Designing a minibinder against a bacterial PIN domain-containing protein

The target is a bacterial PIN domain-containing protein with this sequence: MRLVLDANEYIFGLGFFKKQSCESLLKFLIDNFPLHSVYICRTIMEEVRANLPLKEFHSFFKFIKIIATIDEDFLIPFELGAKYEIKGLKEADALIAAYTEWVGADVLVTENRHFLNRYRGLPFKVLTAEECLKLI

The starting minibinder has this sequence: MNLEEFYKELFSKAKEEFLRAVRAGKSAAETMEAVRRLAEREVSKALSSFEEREQKKVLEMISWIMLWAEPWQFEYEEEEERRQ

All structures and outcomes here are computed, with each verdict resting on how a predicted interface scores rather than on an experiment.

What happens with the substitution Trp64→Tyr in the binder's third helix? The mutant ranks worse than its parent, the best design so far. Trp64 lies against the target's Arg42, whereas the tyrosine mutant cannot be placed on the target with confidence. Both side chains are aromatic, so the larger surface of the indole may be what this site needs.

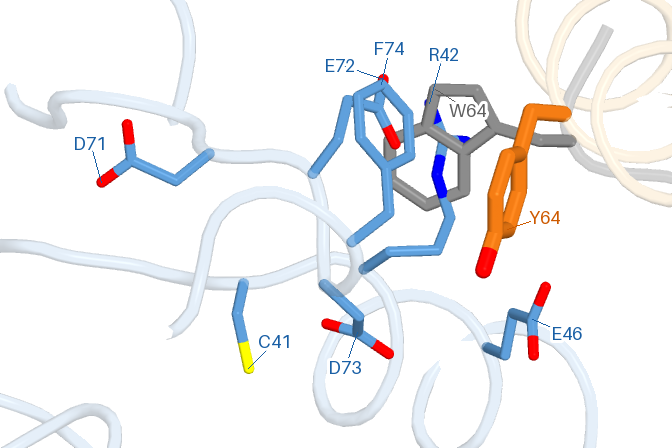
Trp64→Tyr near the target's Arg42, Glu46 and Glu72, with the old side chain gray, the new one orange and target residues blue. Dashes in these pictures mark polar contacts in a single prediction; only those that persist from model to model count as bonds in the text.

How does the binder fare with Phe74→Ser, farther along that helix? This substitution is predicted to be deleterious. The binder's Phe74 rests on His58 in a target helix, and with serine the modelled complex becomes uncertain. A small polar side chain probably leaves too little surface to cover the histidine.

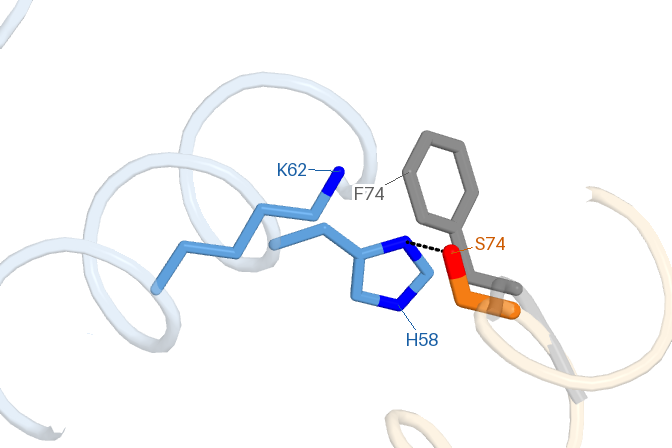
Phe74→Ser on the binder, beside the target's His58 and Lys62.

What about Glu78→Asp, near the binder's C-terminus? The mutant is inferior by the score. Glu78 forms a salt bridge with the target's Lys62, while the aspartate version has no dependable predicted position. Aspartate keeps the charge but is one methylene shorter and less suited to a helix, so reach or helix stability may be the problem.

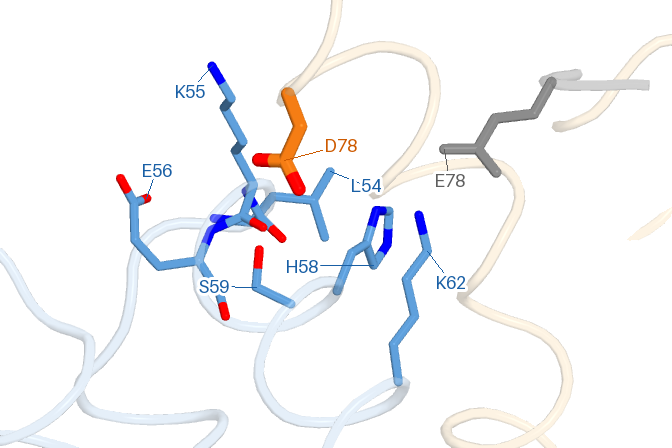
Glu78→Asp laid onto the parent's pose, near the target's His58 and Lys62.

What does Glu4→Ile do in the binder's first helix? It ranks worse. Glu4 touches the target's Phe74 and Leu75, which might seem good company for isoleucine, yet the prediction settles on no reliable arrangement. The contacts do not explain this, though a long, flexible side chain with a polar tip may fit better than a branched one.

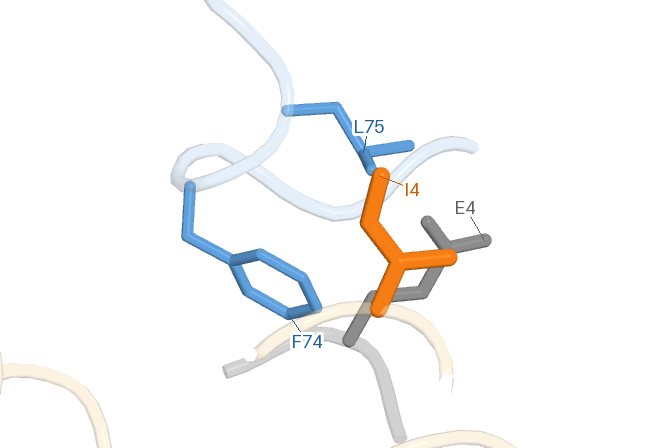
Glu4→Ile next to the target's Phe74 and Leu75.

How do Glu4→Arg and Tyr7→Asn fare together in the same helix? The mutant ranks better and becomes the parent. Arg4 keeps the contact with the target's Leu75 but gives up the one with its Phe74. Tyr7 simply leaned on the target's Glu72 and Phe74, whereas Asn7 hydrogen-bonds to Glu72, a loop residue, while still touching Phe74. The binder's Glu60 also comes to rest against the target's Arg42. An amide is a good partner for a carboxylate, but the gain cannot be assigned to either substitution alone.

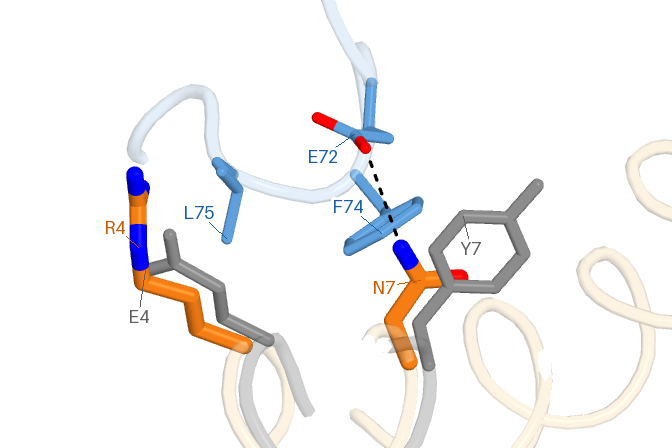
Tyr7→Asn and Glu4→Arg with the target's Glu72, Phe74 and Leu75.

What follows from Glu78→Leu in this parent? The mutant ranks far worse, and its placement is unreliable. Leucine cannot form the salt bridge to the target's Lys62. It is a good helix former, so this result and the aspartate one together suggest a need for both negative charge and glutamate's reach.

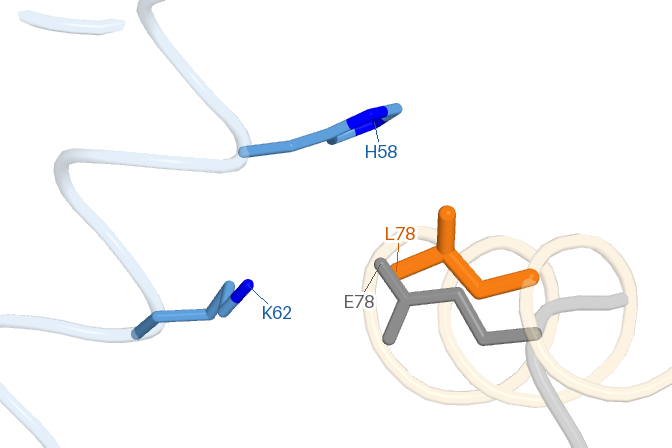
Glu78→Leu beside the target's His58 and Lys62.

And if Leu67→Ile accompanies Glu78→Leu in the third helix? The pair is predicted to be strongly deleterious. In the parent, Leu67 nestles among the target's Met45, Arg49 and Phe57, and Glu78 pairs with its Lys62, but the mutant yields no trustworthy complex. Since Glu78→Leu causes a large drop by itself, little can be learned about isoleucine at position 67.

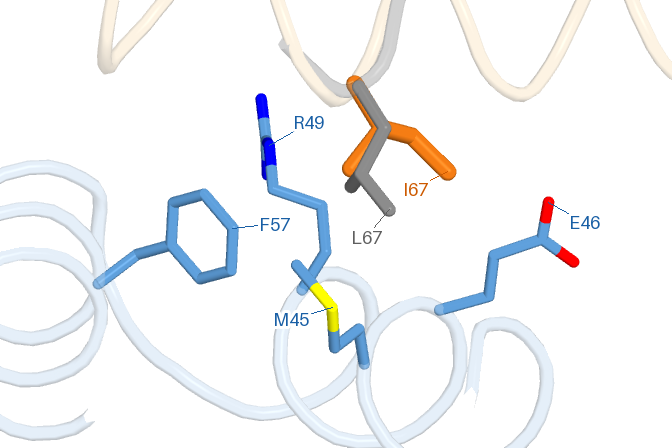
Leu67→Ile laid onto the parent's pose, among the target's Met45, Glu46, Arg49 and Phe57.

What comes of Asn7→Trp in the first helix combined with Arg53→Tyr in the third? This mutant is far inferior by the score. Asn7 supplies the hydrogen bond to the target's Glu72 and touches its Phe74, and Arg53 lies along its Phe78. With aromatic rings at both positions, the binder's location becomes doubtful. Tryptophan may crowd the loop, or tyrosine may be a poor substitute for the flexible arginine, but the effects cannot be separated.

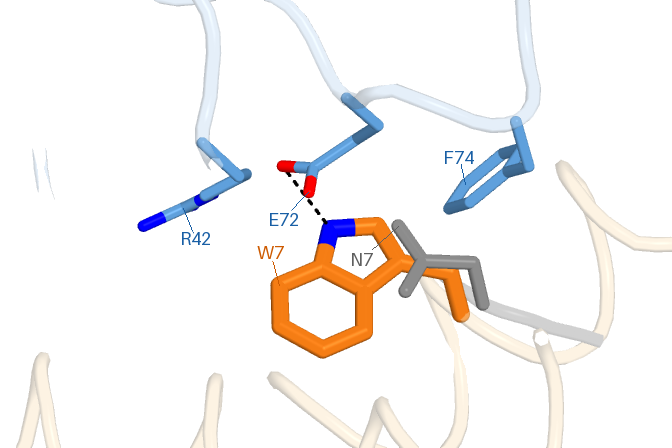
Asn7→Trp near the target's Arg42, Glu72 and Phe74.

Where do Leu3→Phe and Glu60→Lys, in the first and third helices, leave the design? Together they rank worse, with no convincing model of the complex. Leu3 only grazes the target's Phe74, while Glu60 lies against its Arg42 and forms a salt bridge with it. Lysine would put like charges together, a plausible cause, although the added bulk at position 3 could also contribute.

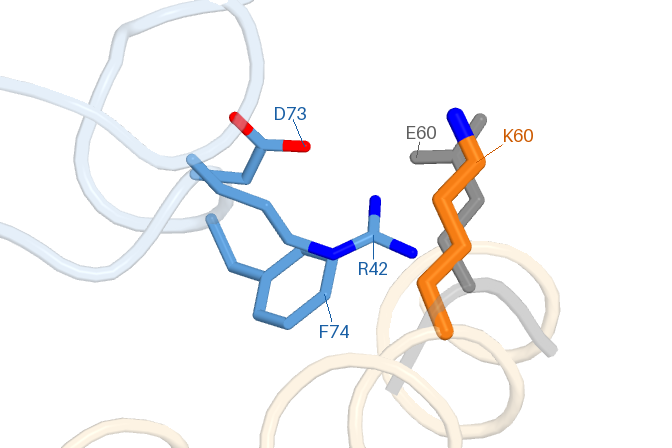
Glu60→Lys near the target's Arg42, Asp73 and Phe74.

What is the effect of Phe74→Leu on the binder? It is predicted to be neutral, and the parent is retained. Leucine covers the target's Leu54 and His58 just as phenylalanine does. Set beside the serine result, this suggests that the position needs a sizeable nonpolar side chain, though not necessarily a ring.

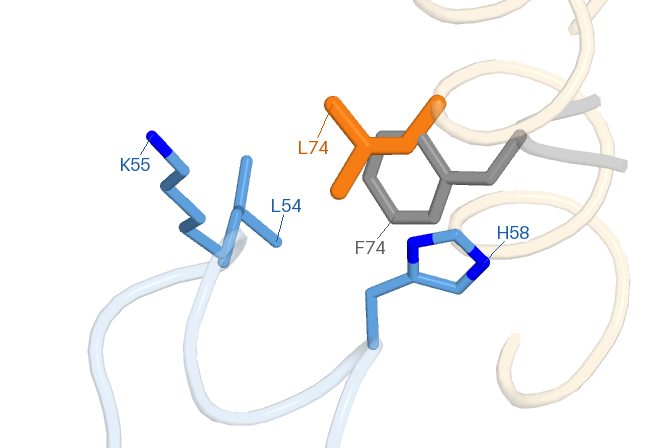
Phe74→Leu on the binder, with the target's Leu54, Lys55 and His58.

How does the binder respond to Arg4→Lys together with Glu75→Arg? It ranks far worse. In the parent, Arg4 touches the target's Leu75, and Glu75 in the third helix forms a salt bridge with its Lys65. The mutant cannot be positioned reliably. Reversing the charge opposite Lys65 looks more disruptive than exchanging one basic residue for another, but neither substitution is tested alone.

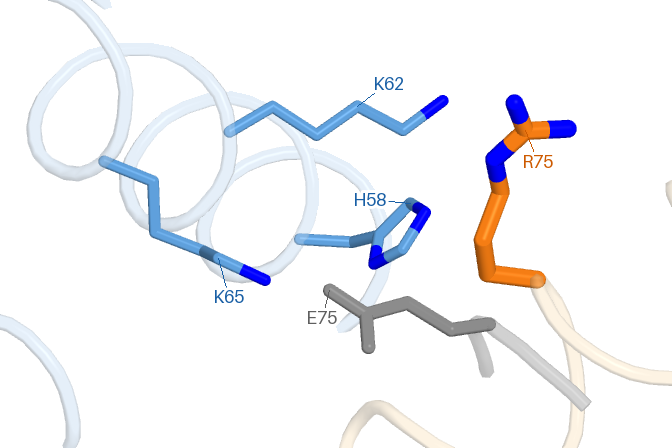
Glu75→Arg laid onto the parent's pose, near the target's His58, Lys62 and Lys65.

What does Lys57→Arg in the binder's third helix bring? The substitution is predicted to be beneficial and is carried forward. Lys57 hydrogen-bonds to the backbone of the target's Phe74 and Ile76 and also lies against that phenylalanine. Arginine preserves all this and reaches the target's Phe78 as well, while the binder's Glu70 gains packing against the target's Arg49. The broad, flat guanidinium group probably helps because it can donate hydrogen bonds while the side chain rests against aromatic rings.

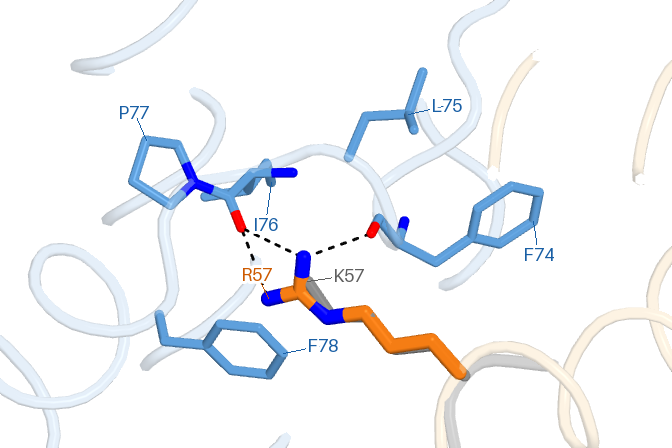
Lys57→Arg beside the target's stretch from Phe74 to Phe78.

What happens with Pro71→Ile, also in the third helix? The mutant is far superior by the score and becomes the parent. Pro71 touches the target's Phe61, whereas isoleucine engages both Phe57 and Phe61. It probably fills this aromatic patch more fully, and it restores a backbone NH that may steady the helix. The gain comes even though the binder's Asn7 stops packing against the target's Phe74, and its Glu70 against the target's Arg49.

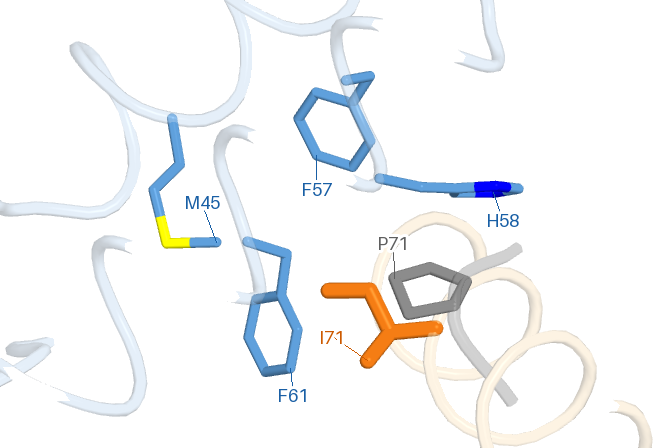
Pro71→Ile with the target's Met45, Phe57, His58 and Phe61.

How does Phe11→Arg in the binder's first helix compare? It ranks about level with the parent and is not kept. Phe11 makes only glancing contact with the target's Glu72, and arginine forms a salt bridge with it. Perhaps the new pair offers little because the binder's Asn7 already engages that glutamate.

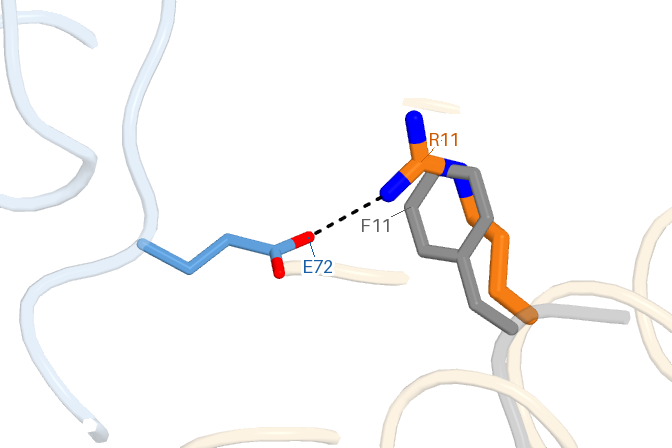
Phe11→Arg beside the target's Glu72.

What about Leu67→Phe in the third helix? This substitution is predicted to be strongly deleterious. Phenylalanine touches the same target residues as leucine, namely Met45, Glu46, Arg49 and Phe57, but the binder's Ile71 loses its contact with that Phe57. The larger ring seems to disturb the fit of its neighbor without gaining a partner of its own.

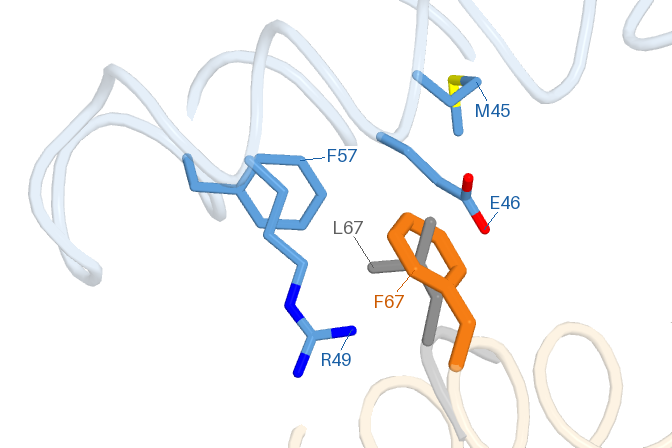
Leu67→Phe among the target's Met45, Glu46, Arg49 and Phe57.

What results from Ile71→Tyr, a turn farther along? The mutant ranks worse. Tyrosine keeps the target's Phe61 but leaves its Phe57 and extends toward Lys62 and Lys65. Elsewhere, the binder's Asn7, Leu67 and Trp68 pick up contacts with the target's Phe74, Phe61 and Lys65 respectively, while Leu67 loses the target's Glu46. These additions evidently do not compensate. Proline and tyrosine both miss Phe57 and both rank below isoleucine, which suggests that bridging the target's Phe57 and Phe61 matters.

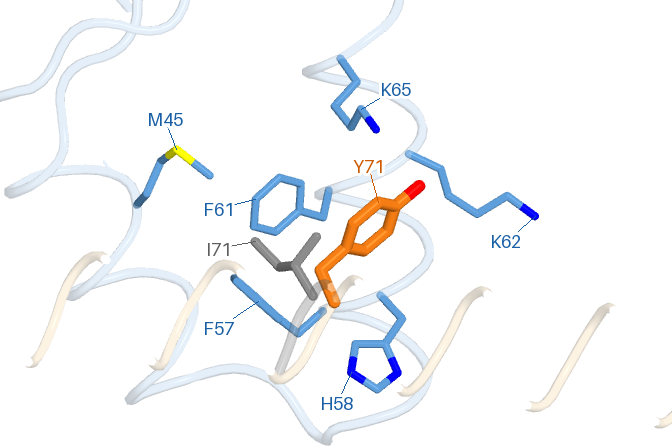
Ile71→Tyr with the target's Phe57, Phe61, Lys62 and Lys65.

The best design overall carries Glu4→Arg, Tyr7→Asn, Lys57→Arg and Pro71→Ile. It ranks far better than the start, and its interface is predicted with confidence. Its sequence is: MNLREFNKELFSKAKEEFLRAVRAGKSAAETMEAVRRLAEREVSKALSSFEEREQKRVLEMISWIMLWAEIWQFEYEEEEERRQ

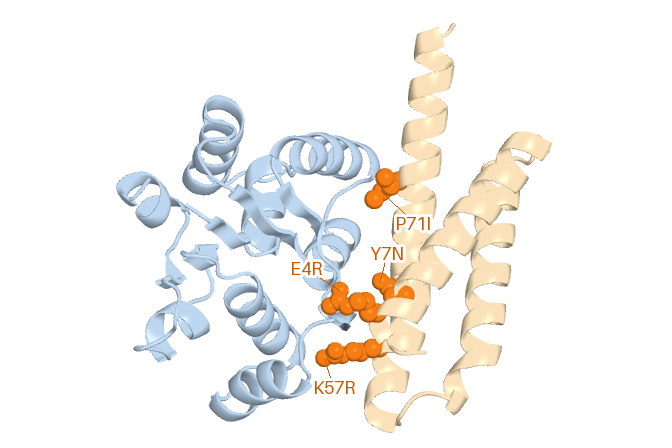
The whole final complex, with the target pale blue, the binder pale orange and side chains that differ from the start as orange spheres.

Against this target, the predictions favor a binder whose third helix presents closely fitted nonpolar side chains. Trp64 spreads over the target's Arg42, Met45, Ile70, Glu72 and Phe74, and hydrogen-bonds to that Glu72. Leu67 sits by the target's Met45 and Phe57, Trp68 covers its Phe61 and Ile70, and Ile71 spans its Phe57 and Phe61. Positions 67 and 71 do best with medium-sized aliphatic residues, while binder position 74 accepts phenylalanine or leucine over the target's His58.

Around this core, the favored design sets Glu60, Glu70, Glu75 and Glu78 opposite the target's Arg42, Arg49, Lys65 and Lys62 respectively, with the most direct evidence for Glu78. Arginine is preferred at binder position 57, where it meets both the target's backbone and its Phe74 and Phe78. In the first helix, Arg4 and Asn7 are favored as a pair, facing the target's Leu75 and Glu72.

The predictions argue against tyrosine at binder position 64, aromatic rings at 67 or 71, serine at 74, isoleucine at 4, and a shorter or uncharged residue at 78. Positive charge at 60 or 75 and aromatic rings at 7 and 53 also look unfavorable, though these are seen only in combined substitutions.